A tyrosine, with binder side chains from two helices gathered around it, marks the binding site on the target, an Entamoeba cleavage stimulation factor subunit 2 hinge domain-containing protein. All structures and binding effects here are model predictions, not experimental findings.

Target: MQQPPQTGTKFATEKDVKQALDCIDKQQLLSAIEEVKKLVQTDRKKAKTILSENPSLAYGILEALHTMQMIDKQTYDALTGNNQ

Starting 63-residue minibinder: NFFAYAFKNLSSPMLIFARIGERLPKLAIKSGRGEEKRRILKMLQKDENRDKLADVVEKKPVN

Co-folded model of the target and the binder:
Amino acid sequence: MQQPPQTGTKFATEKDVKQALDCIDKQQLLSAIEEVKKLVQTDRKKAKTILSENPSLAYGILEALHTMQMIDKQTYDALTGNNQ
Amino acid sequence: NFFAYAFKNLSSPMLIFARIGERLPKLAIKSGRGEEKRRILKMLQKDENRDKLADVVEKKPVN
């Protein structure tokens, strides 16, 4: 049978993130994080403006950090609104 | 120099993050995930959350 479309589970979300990141070289992800870090260190206000104007970029950075275990769970939950 | 790809050959790193953010919605979302993604994007538009994300990126990730 053909692969069915995914239907409404939170676990599928984490699998989709991992699948997307598995197609990207880890070295490139680390280099990209380093470039964002340099931008924050050089001009934090400009970095925040770029994140504000590019929500998909901010989202991608957050999920990459989470997948690579570079962000603690409490901070990730706060940024995603998963707090209880 | 936003993104600075014209001056330092940095175009690939920033494009990687944009590609991740674009692909996650297309790969994950037919239903329920649309609302979760929208909530996450809304949270990341808040100044305090952009500050916190910048702090995380600025700090060295350790074990």

That tyrosine is target Tyr59. Each step makes substitutions in the binder and compares the variant with the template, the best design so far.

## Step 1: Position 53

Q: Does Leu53→Tyr improve complementarity with the target?

A: No, predicted binding worsens greatly. In binder helix 4, leucine nestles against target Ala58, Leu62 and Leu79. The variant cannot be placed reliably, so a poor fit for the larger, more polar ring is only an inference. Leucine stays.

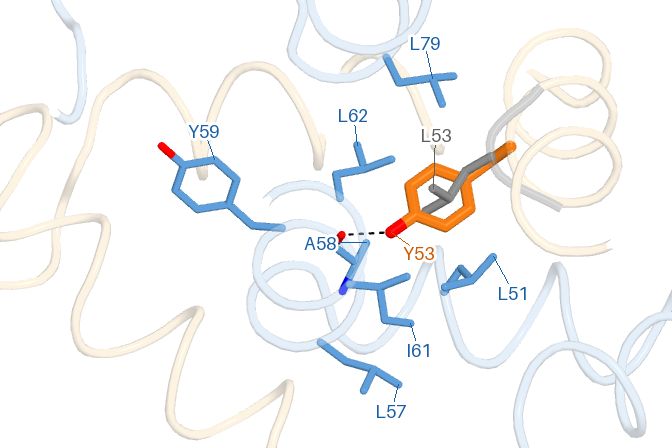
Leu53→Tyr near target Ala58, Leu62 and Leu79, with the old side chain gray, the new one orange and target residues blue. Here and below, any dashes link polar atoms that lie close in one sampled model; the text goes by what most predictions agree on, which may be fewer bonds.

## Step 2: Position 25

Q: Should Pro25→Ile be considered a gain-of-binding variant?

A: Yes, the predicted gain is large. In binder helix 2, proline only grazes target Tyr59, whereas isoleucine rests on target Ser56. Binder Phe17 and Arg23 also gain contacts, suggesting that replacing proline, which lacks a backbone hydrogen-bond donor, settles the helix. This becomes the template.

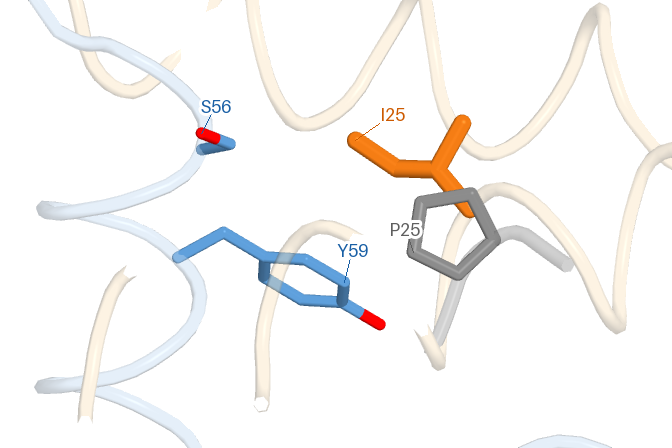
Pro25→Ile beside target Ser56 and Tyr59.

## Step 3: Position 17

Q: Does the Phe17→Leu variant show enhanced affinity over the template?

A: No, modelled affinity is comparable. This helix 2 side chain keeps target Ala32, Ile33, Leu57 and Ile61 but loses Leu29, Val36, Gly60 and Ala64. The remaining hydrophobic contacts apparently suffice. The template is unchanged.

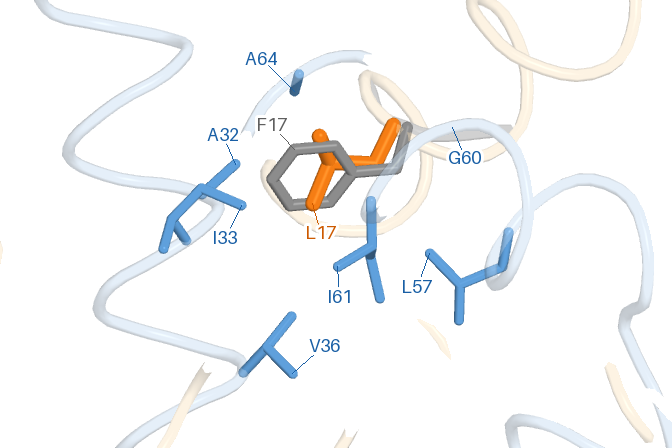
Phe17→Leu among target Ala32, Ile33, Leu57 and Ile61.

## Step 4: Position 24

Q: Does Leu24→Ser reduce the binder's affinity?

A: Yes, predicted affinity decreases. From helix 2, leucine covers target Asp16, Val17, Ala20, Tyr59 and Glu63. Serine hardly reaches this patch, and its hydroxyl probably suits the nonpolar parts poorly. Leucine stays.

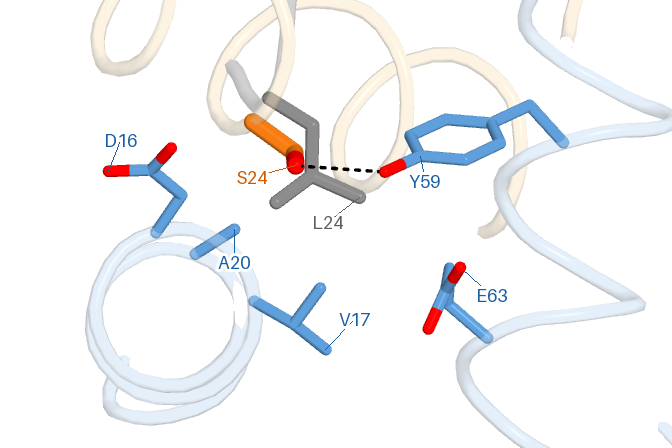
Leu24→Ser near target Val17, Ala20 and Tyr59.

## Step 5: Positions 10 and 51

Q: Do Leu10→Ile and Asp51→Trp together sacrifice binding strength?

A: Yes, computed strength falls. Loop residue 10 skims target Ile50 and Asn54 either way. In helix 4, tryptophan keeps a backbone hydrogen bond to target Arg44 but forfeits aspartate's salt bridges to target Arg44 and Lys48. That is a plausible cause, though neither substitution is tested alone. Both are dropped.

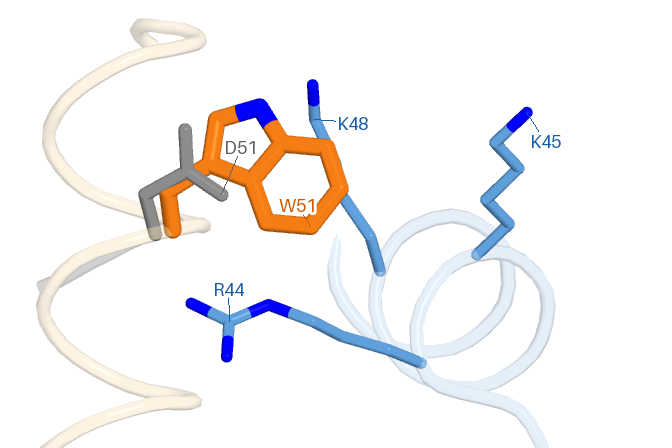
Asp51→Trp beside target Arg44 and Lys48.

## Step 6: Positions 10, 50 and 53

Q: What do Leu10→Phe, Arg50→Val and Leu53→Tyr do to the interaction?

A: They are predicted to loosen it. Binder Phe10 now lies against target Ile50, Asn54 and Leu57, while residue 50 in helix 4 trades target Leu51 and Ser52 for Lys48. Binder Tyr53 finds room this time, hydrogen-bonding to the backbone of target Ala58 and Leu62. However, binder Lys37 and Leu41 leave target Tyr59, which may offset those gains. None is kept.

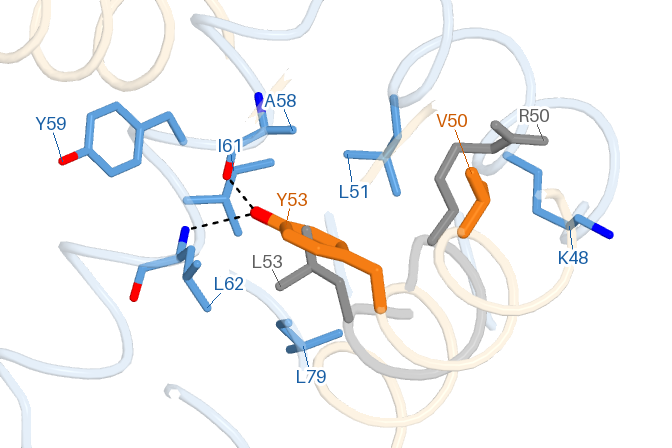
Leu53→Tyr and Arg50→Val near target Lys48, Leu51, Ala58 and Leu62.

## Step 7: Position 39

Q: Does Arg39→Ser improve complementarity at the interface?

A: No, modelled binding worsens. Arginine reaches from helix 3 to hydrogen-bond with the backbone of target Thr80. Serine, presumably too short, makes no lasting contact. Arginine stays.

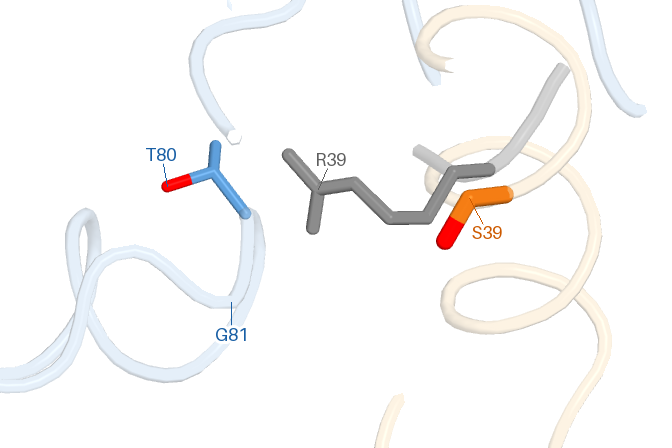
Arg39→Ser near target Thr80 and Gly81.

## Step 8: Positions 17, 37 and 43

Q: Do Phe17→Leu, Lys37→Ile and Met43→Asn make a gain-of-binding variant?

A: Yes, it gains predicted binding. Binder Leu17 makes the same contacts as in step 3, where it is neutral. In helix 3, Ile37 leans on target Tyr59 just as lysine does. Where methionine only brushes the surface, Asn43 hydrogen-bonds to the backbone of target Ala78 and Leu79 and touches Thr80. The helix 3 pair therefore probably supplies the gain, in unknown shares. All three enter the template.

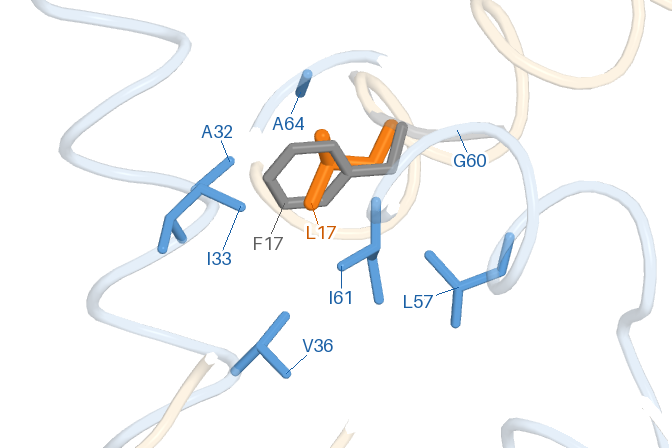
Phe17→Leu with target Ala32, Ile33, Leu57 and Ile61.

## Step 9: Position 41

Q: Does Leu41→Trp enhance affinity over the template?

A: No, expected affinity is diminished. Leucine in helix 3 touches target Pro55 and Tyr59, while tryptophan keeps only Pro55, perhaps because its broad ring cannot settle beside the tyrosine. Leucine stays.

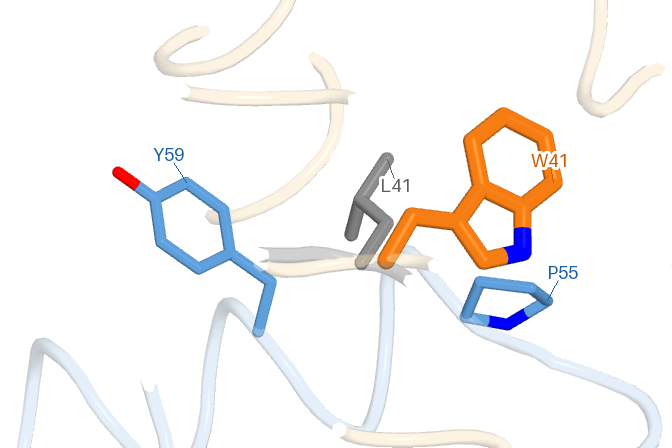
Leu41→Trp beside target Pro55 and Tyr59.

## Step 10: Position 62

Q: Does Val62→Asp reduce affinity for the target?

A: No, predicted affinity seems steady. This loop valine grazes target Glu34 and Lys37. Aspartate forms a salt bridge with the lysine but sits near the like-charged glutamate, so attraction and repulsion may cancel. Valine stays.

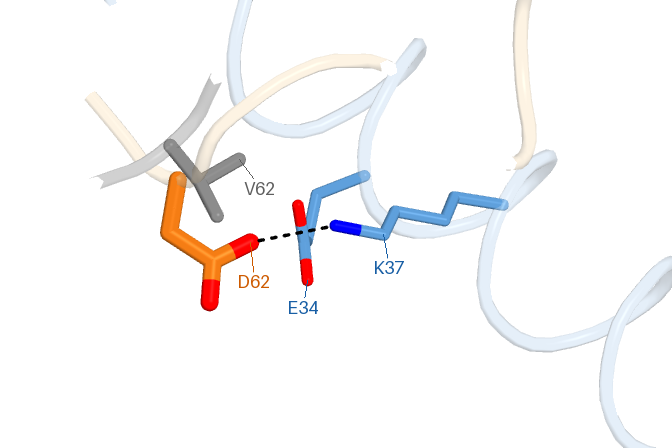
Val62→Asp near target Glu34 and Lys37.

## Step 11: Positions 13 and 50

Q: Do Pro13→Lys and Arg50→Leu sacrifice binding strength?

A: No, computed strength improves. In helix 2, lysine keeps proline's contacts with target Ala32 and Glu35 and adds a hydrogen bond to target Ser31. Binder Leu50 retains target Ser52, giving up arginine's contact with target Leu51 and its hydrogen bond to the backbone of target Lys48. It also removes a positive charge beside that lysine. Either substitution could explain the gain, and both enter the template.

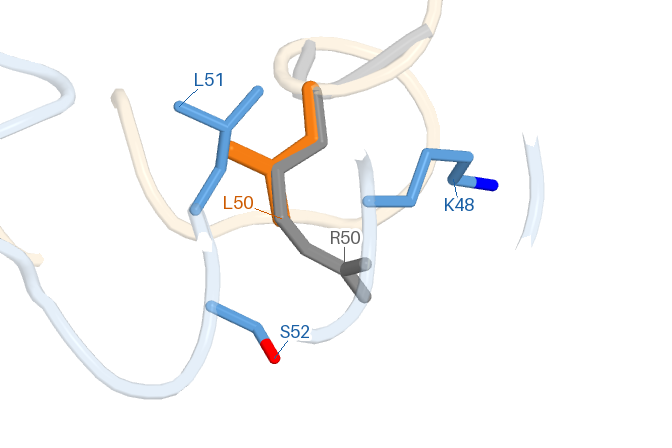
Arg50→Leu near target Lys48, Leu51 and Ser52.

## Step 12: Positions 13 and 57

Q: What do Lys13→Arg and Val57→Lys do to the interaction?

A: They loosen the modelled interaction. Arginine keeps target Ser31 and Ala32 but loses Glu35. In helix 4, valine sits against target Val36 and Lys37, whereas lysine finds no stable partner, possibly through charge repulsion. Binder Asp51 and Glu58 also lose contacts. The two effects cannot be separated, and neither substitution is kept.

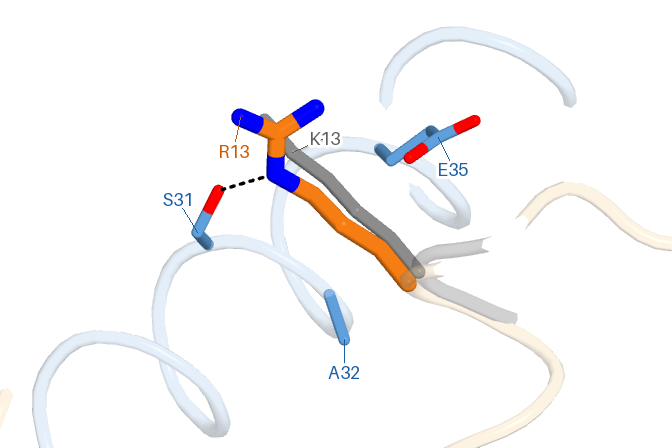
Lys13→Arg beside target Ser31, Ala32 and Glu35.

## Step 13: Position 24

Q: Does Leu24→Phe improve complementarity with the target?

A: No, predicted binding is essentially unchanged. The ring keeps all of leucine's partners and adds target Ala12, but the extra contact brings no evident benefit. Leucine stays.

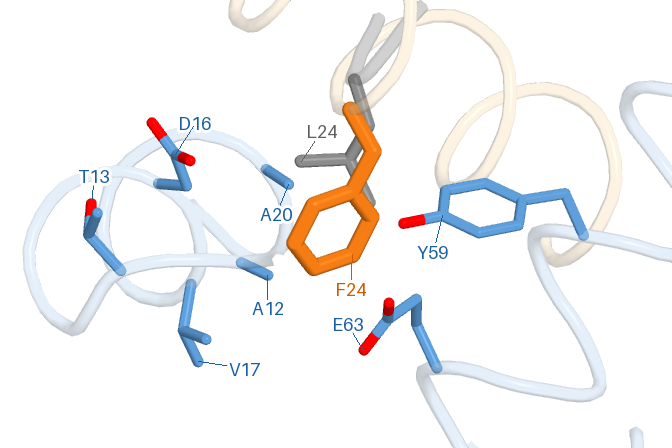
Leu24→Phe among target Ala12, Val17, Ala20 and Tyr59.

## Step 14: Position 24

Q: Should Leu24→Ala count as a gain-of-binding variant?

A: No, the computed effect is neutral. Alanine retains only target Val17 and Tyr59. Since both small and large nonpolar residues serve, serine's cost on an earlier template more likely reflects polarity than size. The template stands.

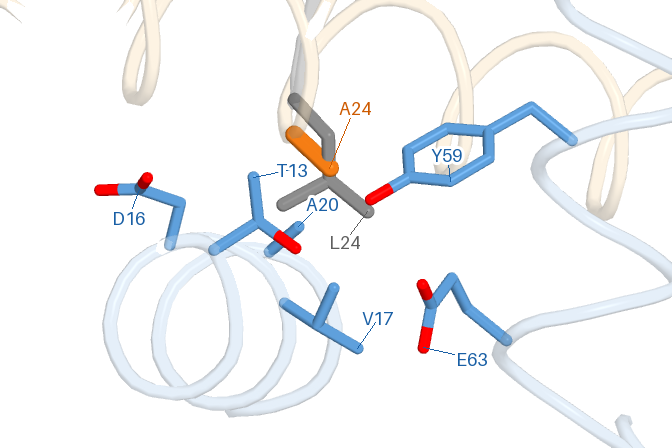
Leu24→Ala near target Val17 and Tyr59.

## Step 15: Positions 25 and 54

Q: Do Ile25→Trp and Ala54→Trp enhance affinity over the template?

A: No, predicted affinity is greatly diminished. Binder Ile25 rests on target Ser56 and Tyr59, which tryptophan scarcely touches. In helix 4, alanine meets only target Val40, while tryptophan also reaches target Val36, Arg44, Ala47 and Leu51. Bulk at either position may disturb the fit despite the added contacts. Both are dropped.

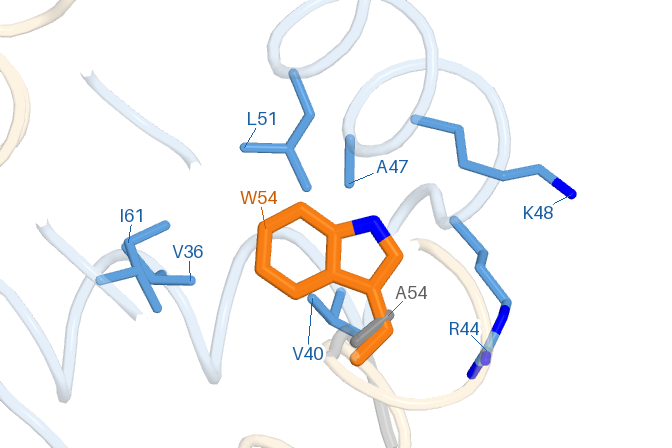
Ala54→Trp among target Val36, Val40, Arg44 and Leu51.

## Step 16: Position 33

Q: Does Arg33→Met reduce the binder's affinity?

A: No, modelled affinity seems steady. Arginine in helix 3 skims target Gln6, Gly8 and Ala12, while methionine lies against target Lys10 and Phe11. This edge of the site appears to contribute little. Arginine stays.

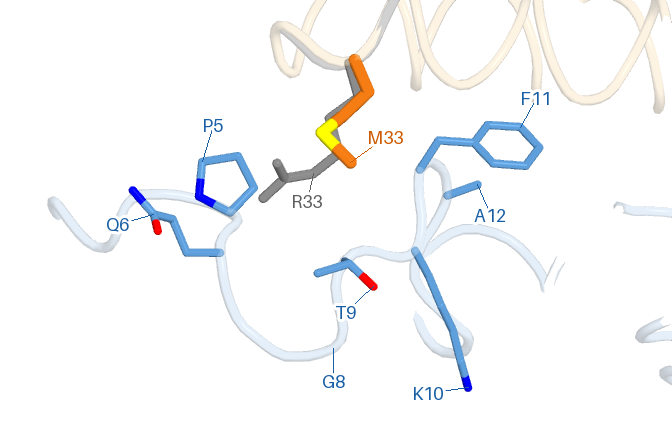
Arg33→Met near target Lys10, Phe11 and Ala12.

## Step 17: Position 60

Q: Does Lys60→Ala sacrifice binding strength?

A: No, predicted strength improves. This loop lysine touches target Met70. With alanine, binder Pro61 takes over that contact and residue 60 gains a backbone hydrogen bond to target Lys37, suggesting that the smaller, uncharged side chain lets the tail settle. Alanine enters the template.

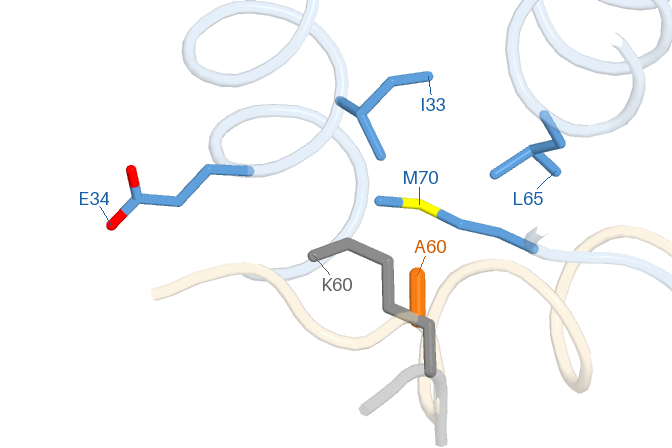
Lys60→Ala near target Ile33, Glu34, Leu65 and Met70.

## The resulting design

The best design overall is: NFFAYAFKNLSSKMLILARIGERLIKLAIKSGRGEEIRRILKNLQKDENLDKLADVVEKAPVN

It carries Pro13→Lys, Phe17→Leu, Pro25→Ile, Lys37→Ile, Met43→Asn, Arg50→Leu and Lys60→Ala. Its predicted binding is far better than that of the start, and its interface is modelled with confidence.

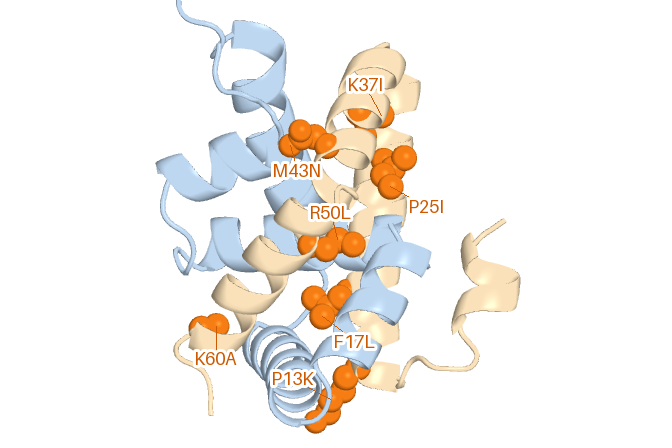
The final complex, with the target pale blue, the binder pale orange and side chains that differ from the start as orange spheres.

## What this target wants

The predictions favor a hydrophobic core of moderately sized side chains. Binder Leu24, Ile25, Ile37, Ile40, Leu41 and Leu44 surround target Tyr59, binder Leu17 meets target Ile33, Leu57 and Ile61, and binder Leu53 meets target Ala58, Leu62 and Leu79. Isoleucine in place of proline at 25 gives the clearest gain. Position 17 accepts leucine or phenylalanine, and position 24 accepts nonpolar residues from alanine to phenylalanine.

Around that core, the favored designs pair binder Asp51 with target Arg44 and Lys48, place uncharged leucine at 50, and carry hydrogen-bond donors at 13 and 43. Alanine is preferred to lysine at 60. Arginine is preferred to serine at 39, although its hydrogen bond is absent from the final model.

The predictions argue against serine at 24, tryptophan at 41 and tyrosine at 53. With less certainty, because each appears only alongside another substitution, they also disfavor tryptophan at 25, 51 or 54 and lysine at 57.